Interviewer: The target is a SnoaL-like domain-containing protein from Chloroflexota: MDDQSPEAIVRAFVDHVNGGNLAGIASLLSDDIVFIDASGNVHRRDKSFMAGYLAQFPEYRIHVHGILLSGNGVAIIGQTTGSHVSPQVEANETIVWAAEVRDGLIAEWRIYAESE

The starting nanobody, numbered sequentially, is: DVQLVESGGGLVQPGGSLRLSCAASGRISRINIFGWFRQAPGKEREFVVAILVGPGASDAVSLEGRFTISRDNAKNTVYLQINSLRPEDTAVYYCASVDLKRIKSTDFKDIFDYWGQGTLVTVSS

Computed backbone of the complex, before any changes:
């Protein structure tokens, strides 16, 4: 198994998020990381952004249903629990995350959701 | 309730190119995933490539440089460009899409909810 593959990097990142492993999260992010939320808000070069989100929503979990390799990126299809979105909406909504991986690190993490 | 119709298949010589089209109709959301699969005679259907459609998403994605999936946002049409065709590319090619409002299994093969009828690509030997 190529543990440097974009899929492996993204799976490790999701595992760190789900486990609350803040050091693990930071270790997989590029210094140039761009986070883009479902509303289109952009957070640049802030490796602590996900840790801040988890501090507000400590029960946040990403439940992966599928991962697609998409050129130089990875698309994750799944569902959340414990996010800022109401549990009723979460239960009925599939989320897509688009991750870009460069040099073994996540350089972009974009969320697509219909509710926002 | 999405309907997908593929076209553009045919007979080609090795080294040639084809562009397959997938016309989507029905309830098409602004955020979607379209994929191409193929099934060669006697083999299981296999994933080829997918594209994410949404704000800020790329209009085209290449796999290995031989396969490019693209979308014309105005036409609700997804394309598969196949270059440098080889006899082993002979297959029925299927367009598929994900219904983002359905709760899904964690198995990749089960996340695609809508399928076209397929278009045959034959690469002569």
């Amino acid at each position: 198994m190529d543990d440097q593959s974009p899929e492996a990097i993204v799976r490790a990142f999701v595992d760190h998020v789900n486990g609350g492993n803040l050091a693990g999260i930071a270790s997989l992010l590029s210094d140039d990381i761009v986070f883009i939320d479902a509303s289109g808000n952009v957070h640049r070069r802030d490796k602590s952004f996900m840790a801040g989100y988890l501090a507000q929503f400590p029960e946040y979990r990403i439940h992966v249903h599928g991962i697609l390799l998409s050129g130089n990126g990875v698309a994750i299809i799944g569902q959340t629990t414990g996010s800022h979105v109401s549990p009723q909406v979460e239960a009925n909504e599939t989320i897509v995350w688009a991750a870009e991986v460069r040099d073994g690190l996540i350089a972009e993490w974009r969320i697509y959701a219909e509710s926002e | 309730d999405v309907q997908l119709v593929e076209s553009g298949g045919g007979l080609v010589q090795p080294g040639g190119s084809l562009r397959l089209s997938c016309a989507a109709s029905g309830r098409i959301s602004r955020i979607n995933i379209f994929g191409w699969f193929r099934q060669a005679p006697g083999k299981e259907r296999e994933f080829v490539v997918a594209i994410l459609v949404g704000p800020g998403a790329s209009d085209a994605v290449s796999l290995e440089g031989r396969f490019t999936i693209s979308r014309d946002n105005a036409k609700n049409t997804v394309y598969l460009q196949i270059n440098s065709l080889r006899p082993e590319d002979t297959a029925v090619y299927y367009c598929a899409s994900v219904d983002l409002k359905r709760i899904k299994s964690t198995d990749f093969k089960d996340i695609f909810d809508y399928w076209g009828q397929g278009t045959l690509v034959t690469v002569s030997s």

Designer: All structures, and all gains or losses in binding, are computed rather than measured.

Interviewer: What does T106G do in the binder's CDR3?

Designer: Predicted affinity is essentially unchanged. Threonine and glycine both only graze target H65, so the side chain seems to contribute little here. The starting sequence remains the working design.

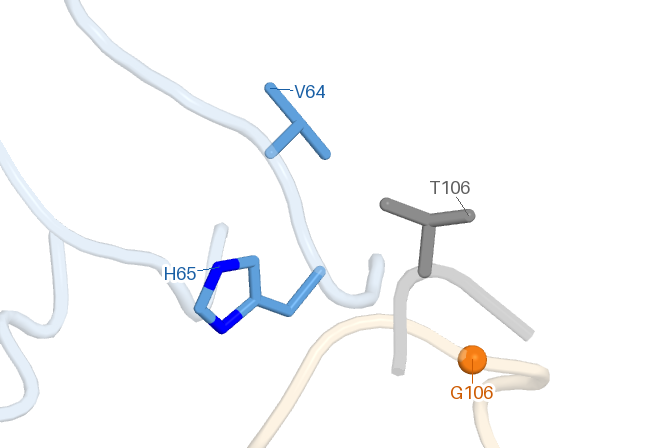
T106G near target V64 and H65, with the old side chain gray, the new orange and target residues blue. Here and below, any dashes link polar atoms that lie close in one sampled model; the text follows the consensus of the predictions, so the two can differ.

Interviewer: And K104R with F108P, also in CDR3?

Designer: This variant is a far better predicted binder and becomes the working design. Arginine keeps the positive charge and brushes target G66 as well as H65. Proline, like phenylalanine, rests against target L68, but is smaller and restricts the backbone. Either mutation could be responsible.

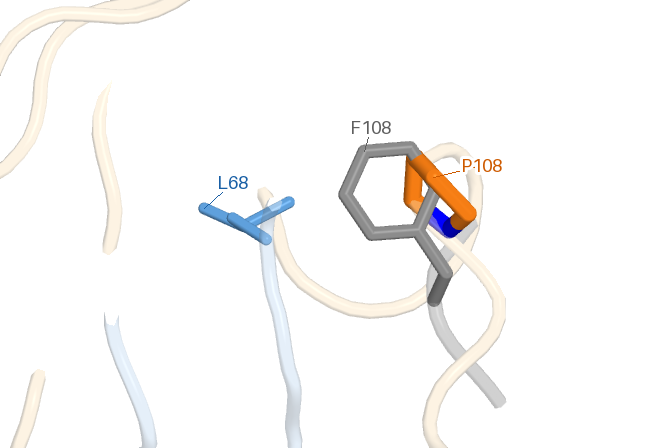
F108P beside target L68, with the old binder overlaid on the new pose.

Interviewer: How about S58D in CDR2 with L100I in CDR3?

Designer: Predicted affinity rises, and both carry forward. Position 58 has no lasting target contact either way. Isoleucine loses leucine's backbone hydrogen bond to target T94 but nestles against both T94 and V96, while binder I31 gains target V96 and A113. Closer hydrophobic packing may explain the gain.

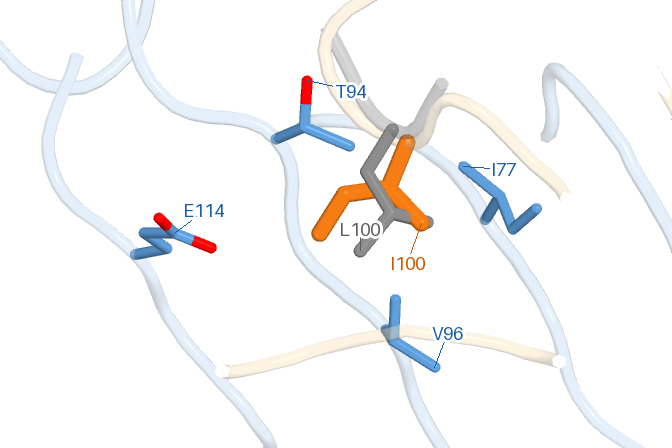
L100I among target I77, T94, V96 and E114.

Interviewer: What about L52I in CDR2 with K109R in CDR3?

Designer: They rank about level with the working design, which stays. Isoleucine adds target A75 and A98 to leucine's contacts with V96 and Y112, without evident benefit. Neither residue at 109 engages the target steadily.

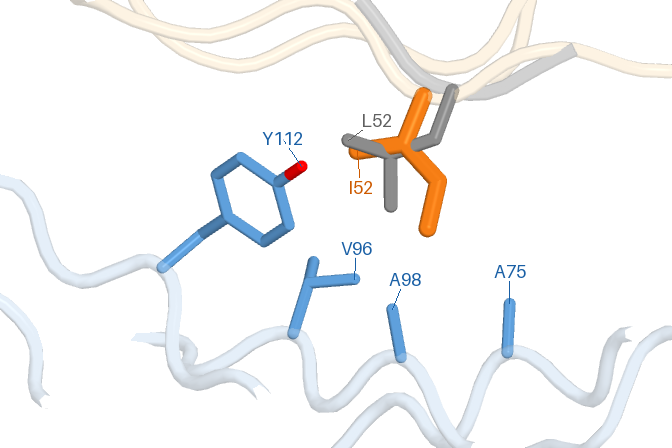
L52I with target A75, V96, A98 and Y112.

Interviewer: What happens with I100Q?

Designer: It is expected to reduce affinity sharply. Glutamine makes a backbone hydrogen bond to target T94 but abandons V96, and binder K101 loses its salt bridge to target E114. A polar amide probably suits the greasy valine surface poorly.

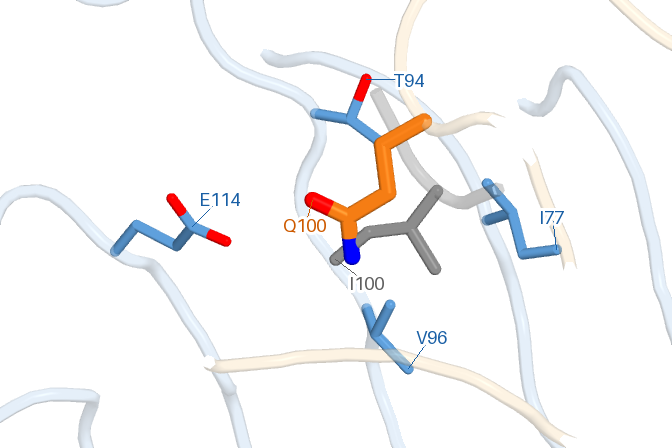
I100Q amid target I77, T94, V96 and E114.

Interviewer: And A50T in CDR2 with I100L?

Designer: The pair ranks worse. Threonine keeps the backbone hydrogen bond to target S70 and adds packing against L68 and S70. Leucine touches target T94 and V96 and bonds to T94 through its backbone. However, binder I31, F47 and A57 each lose a contact, and the blame cannot be assigned to one mutation.

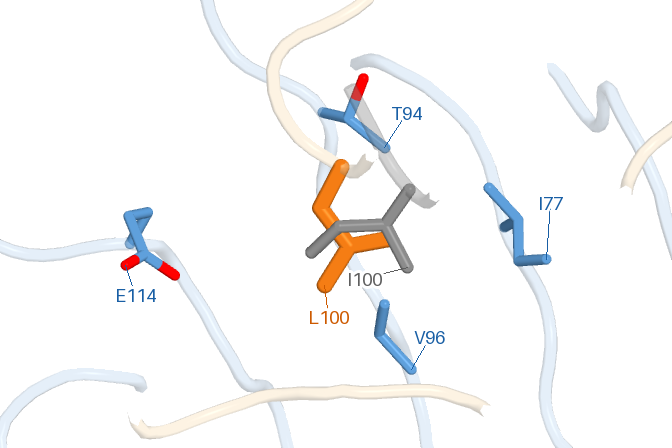
I100L facing target I77, T94, V96 and E114.

Interviewer: How does A57S in CDR2 fare with P108F?

Designer: The calculation strongly disfavors it. Serine gives up alanine's contact with target Y112. Phenylalanine reaches target L68, which proline does not steadily touch in the current working design, but framework residue F47 loses target L68 and S70. The ring may displace its neighbors.

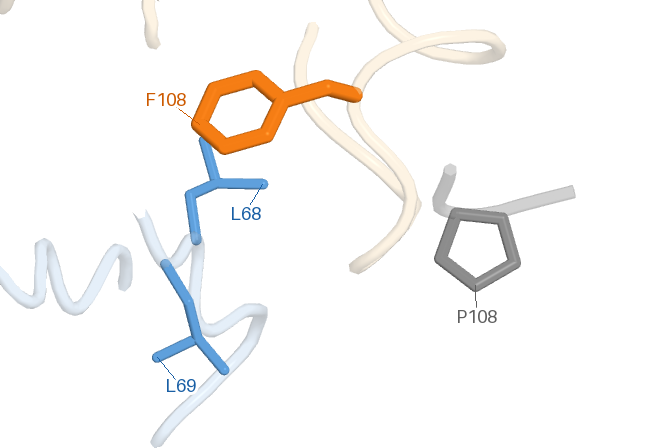
P108F near target L68 and L69, with the old binder superimposed on the new pose.

Interviewer: What of G56L in CDR2 with I111V in CDR3?

Designer: Predicted affinity falls. Position 56 keeps its backbone hydrogen bond to target R110. Valine, one carbon shorter, loses isoleucine's packing against target G66 and L68 and merely skims I67. That is a plausible cause, though G56L may contribute.

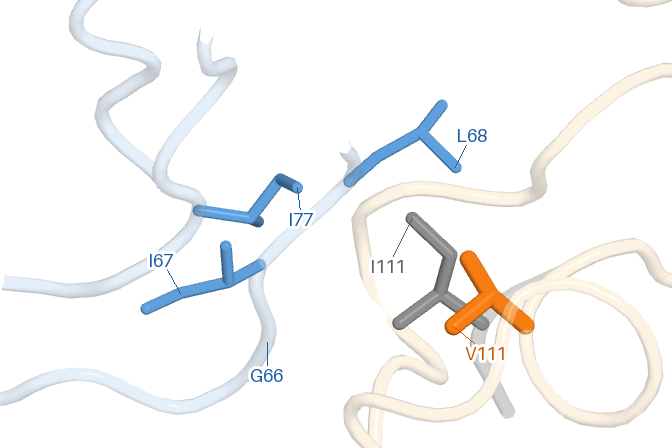
I111V alongside target G66, I67, L68 and I77.

Interviewer: And P108F alone?

Designer: It ranks far worse. Phenylalanine lies against target I67 and L68, but the pose shifts and binder I31 loses target V96, A113 and E114. This isolates proline's value, which may lie in shaping CDR3 or avoiding bulk.

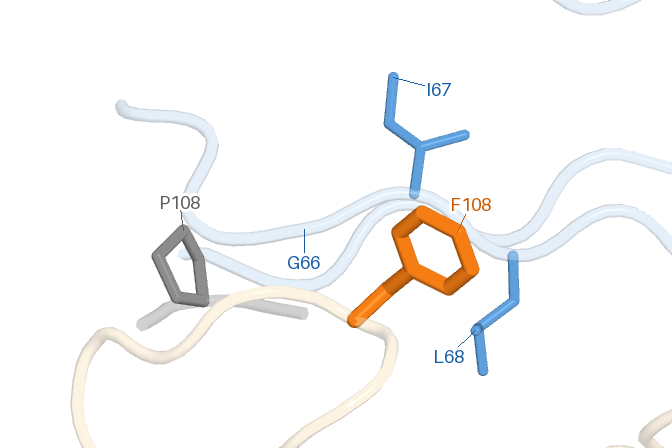
P108F by target G66, I67 and L68, with the old binder laid over the new pose.

Interviewer: What about I31F in CDR1 with P108I?

Designer: The variant is a much poorer predicted binder. Phenylalanine retains target Y112 and E114 but loses V96 and A113. Isoleucine at 108 reaches target L68, yet the pose moves and binder F47 leaves L68 and S70. Losing proline could account for this, so I31F's own effect is uncertain.

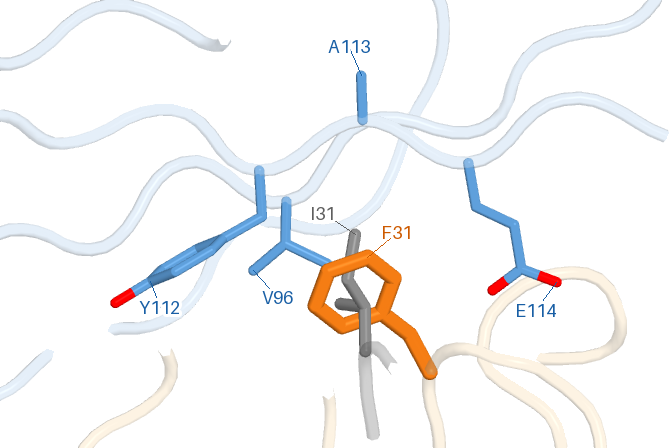
I31F with target V96, Y112, A113 and E114.

Interviewer: What does I100T do?

Designer: Predicted affinity drops steeply. Threonine branches like isoleucine and hydrogen-bonds to target E114 and, through its backbone, T94. But it loses the packing against T94 and V96, and binder I31 also leaves V96. As with glutamine, polar bonds seem a poor substitute for hydrophobic contact.

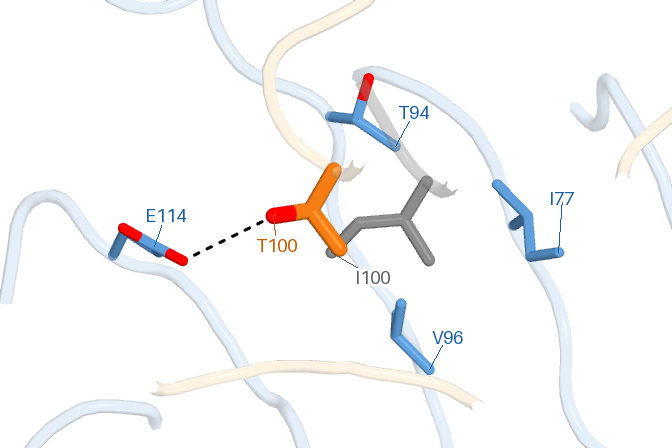
I100T surrounded by target I77, T94, V96 and E114.

Interviewer: And G56Y with P108Y?

Designer: Together they are expected to reduce affinity greatly. Y56 trades the backbone hydrogen bond to target R110 for contact with Y112. Y108 meets target L68 and hydrogen-bonds to L69's backbone, but binder F47 loses target L68 and S70, echoing earlier replacements of proline.

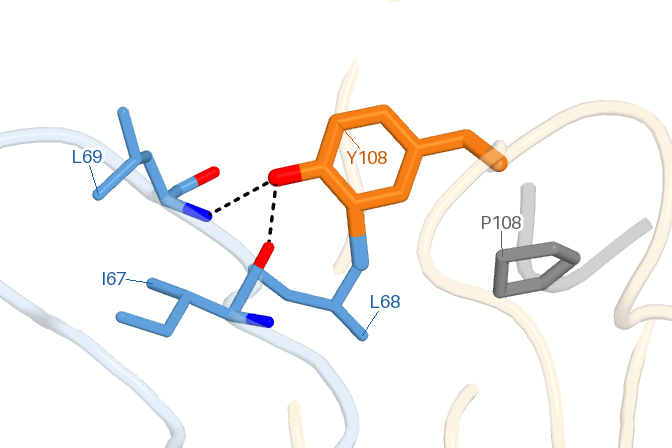
P108Y near target I67, L68 and L69, with the old binder overlaid on the new pose.

Interviewer: How about V98P in CDR3?

Designer: The calculation favors it, and it joins the working design. Valine only grazes target I77, and proline makes no steady contact. Further along the loop, binder I103 gains target I77, R104 hydrogen-bonds to target H65, and S105 pairs with H65 backbone to backbone. Proline may set the loop's shape, outweighing lost contacts such as K101's salt bridge to target E114.

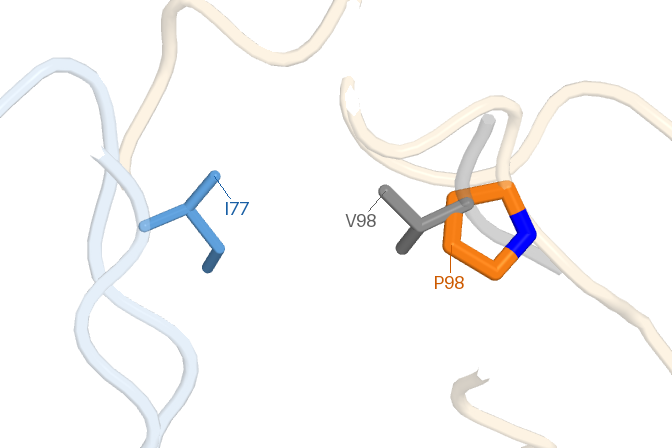
V98P near target I77.

Interviewer: What comes of A50D with G56Y?

Designer: This variant ranks far worse. Aspartate keeps the backbone hydrogen bond to target S70, and tyrosine only brushes target S39, G40 and R110. Binder F47 loses target L68 and S70, and S105 its bond to target I67. A charge near hydrophobic L68 may be costly, but tyrosine could also be responsible.

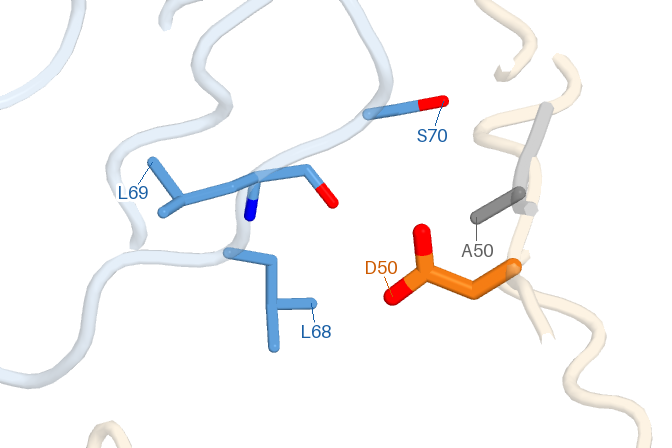
A50D beside target L68, L69 and S70.

Interviewer: And R30Q in CDR1 with G56E?

Designer: Predicted affinity declines. Position 30 stays at the fringe of target E114, and glutamate loses glycine's faint contact with target R110. Both mutations make the binder more negative, which might matter near acidic E114, but these marginal contacts explain little.

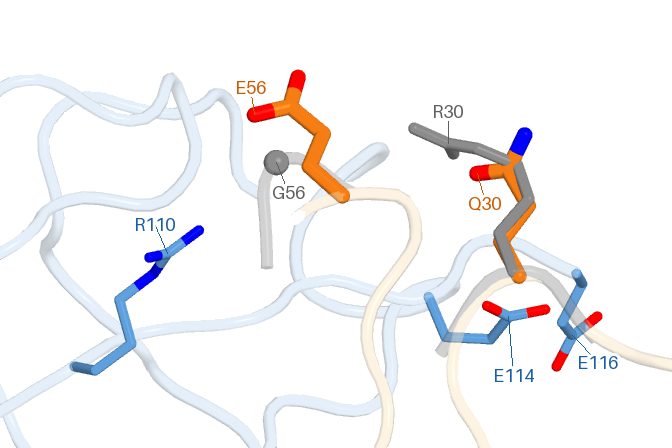
R30Q and G56E with target R110, E114 and E116.

Interviewer: What about S105M in CDR3?

Designer: It is heavily disfavored by the calculation. Serine's backbone hydrogen-bonds to the backbones of target H65 and I67, whereas methionine holds no steady contact. Binder R104 also loses its bond to H65, and T106 its contact with I67. The longer side chain probably keeps the loop from lying along this strand.

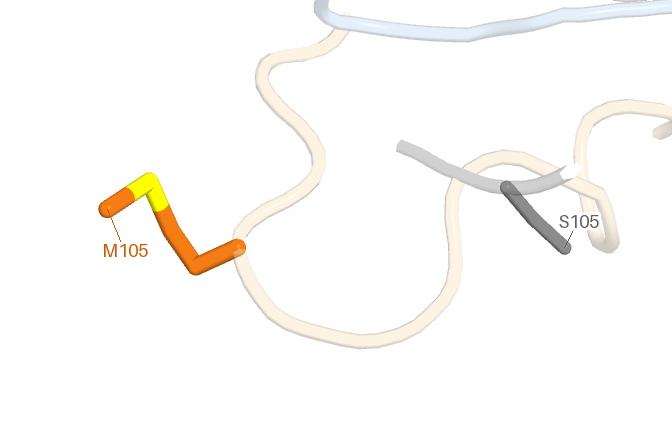
S105M, with the old binder laid onto the new pose and no target residue close enough to draw.

Interviewer: Which design ranks best overall?

Designer: The one carrying S58D, V98P, L100I, K104R and F108P. It is a far better predicted binder than the start, with a confidently modelled interface: DVQLVESGGGLVQPGGSLRLSCAASGRISRINIFGWFRQAPGKEREFVVAILVGPGADDAVSLEGRFTISRDNAKNTVYLQINSLRPEDTAVYYCASPDIKRIRSTDPKDIFDYWGQGTLVTVSS

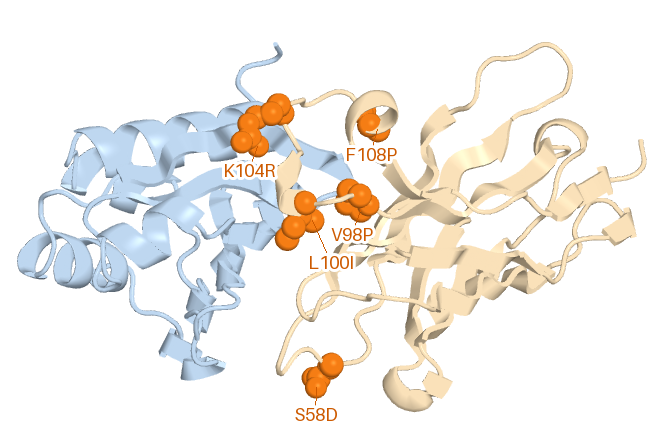
The final complex, with the target pale blue, the binder pale orange and changed side chains as orange spheres.

Interviewer: What does this target want from a binder?

Designer: The predictions favor hydrophobic cover for its strands. Binder F47, P108, I111 and F112 gather around target L68, and I103 meets I77. Binder I31, L52 and I100 cover target V96, while I31, L52 and A57 contact Y112. Hydrogen bonds link binder A50 to target S70, P55 to R110, R104 to H65, and S105 to H65 and I67.

They also favor prolines at binder 98 and 108, a hydrophobic residue such as isoleucine at 100, and small serine at 105. Avoid polar residues at 100 and bulk at 105 or 108, even when the replacement adds contacts. Keeping A50, G56 and I111 looks prudent, though their replacements appear only in pairs.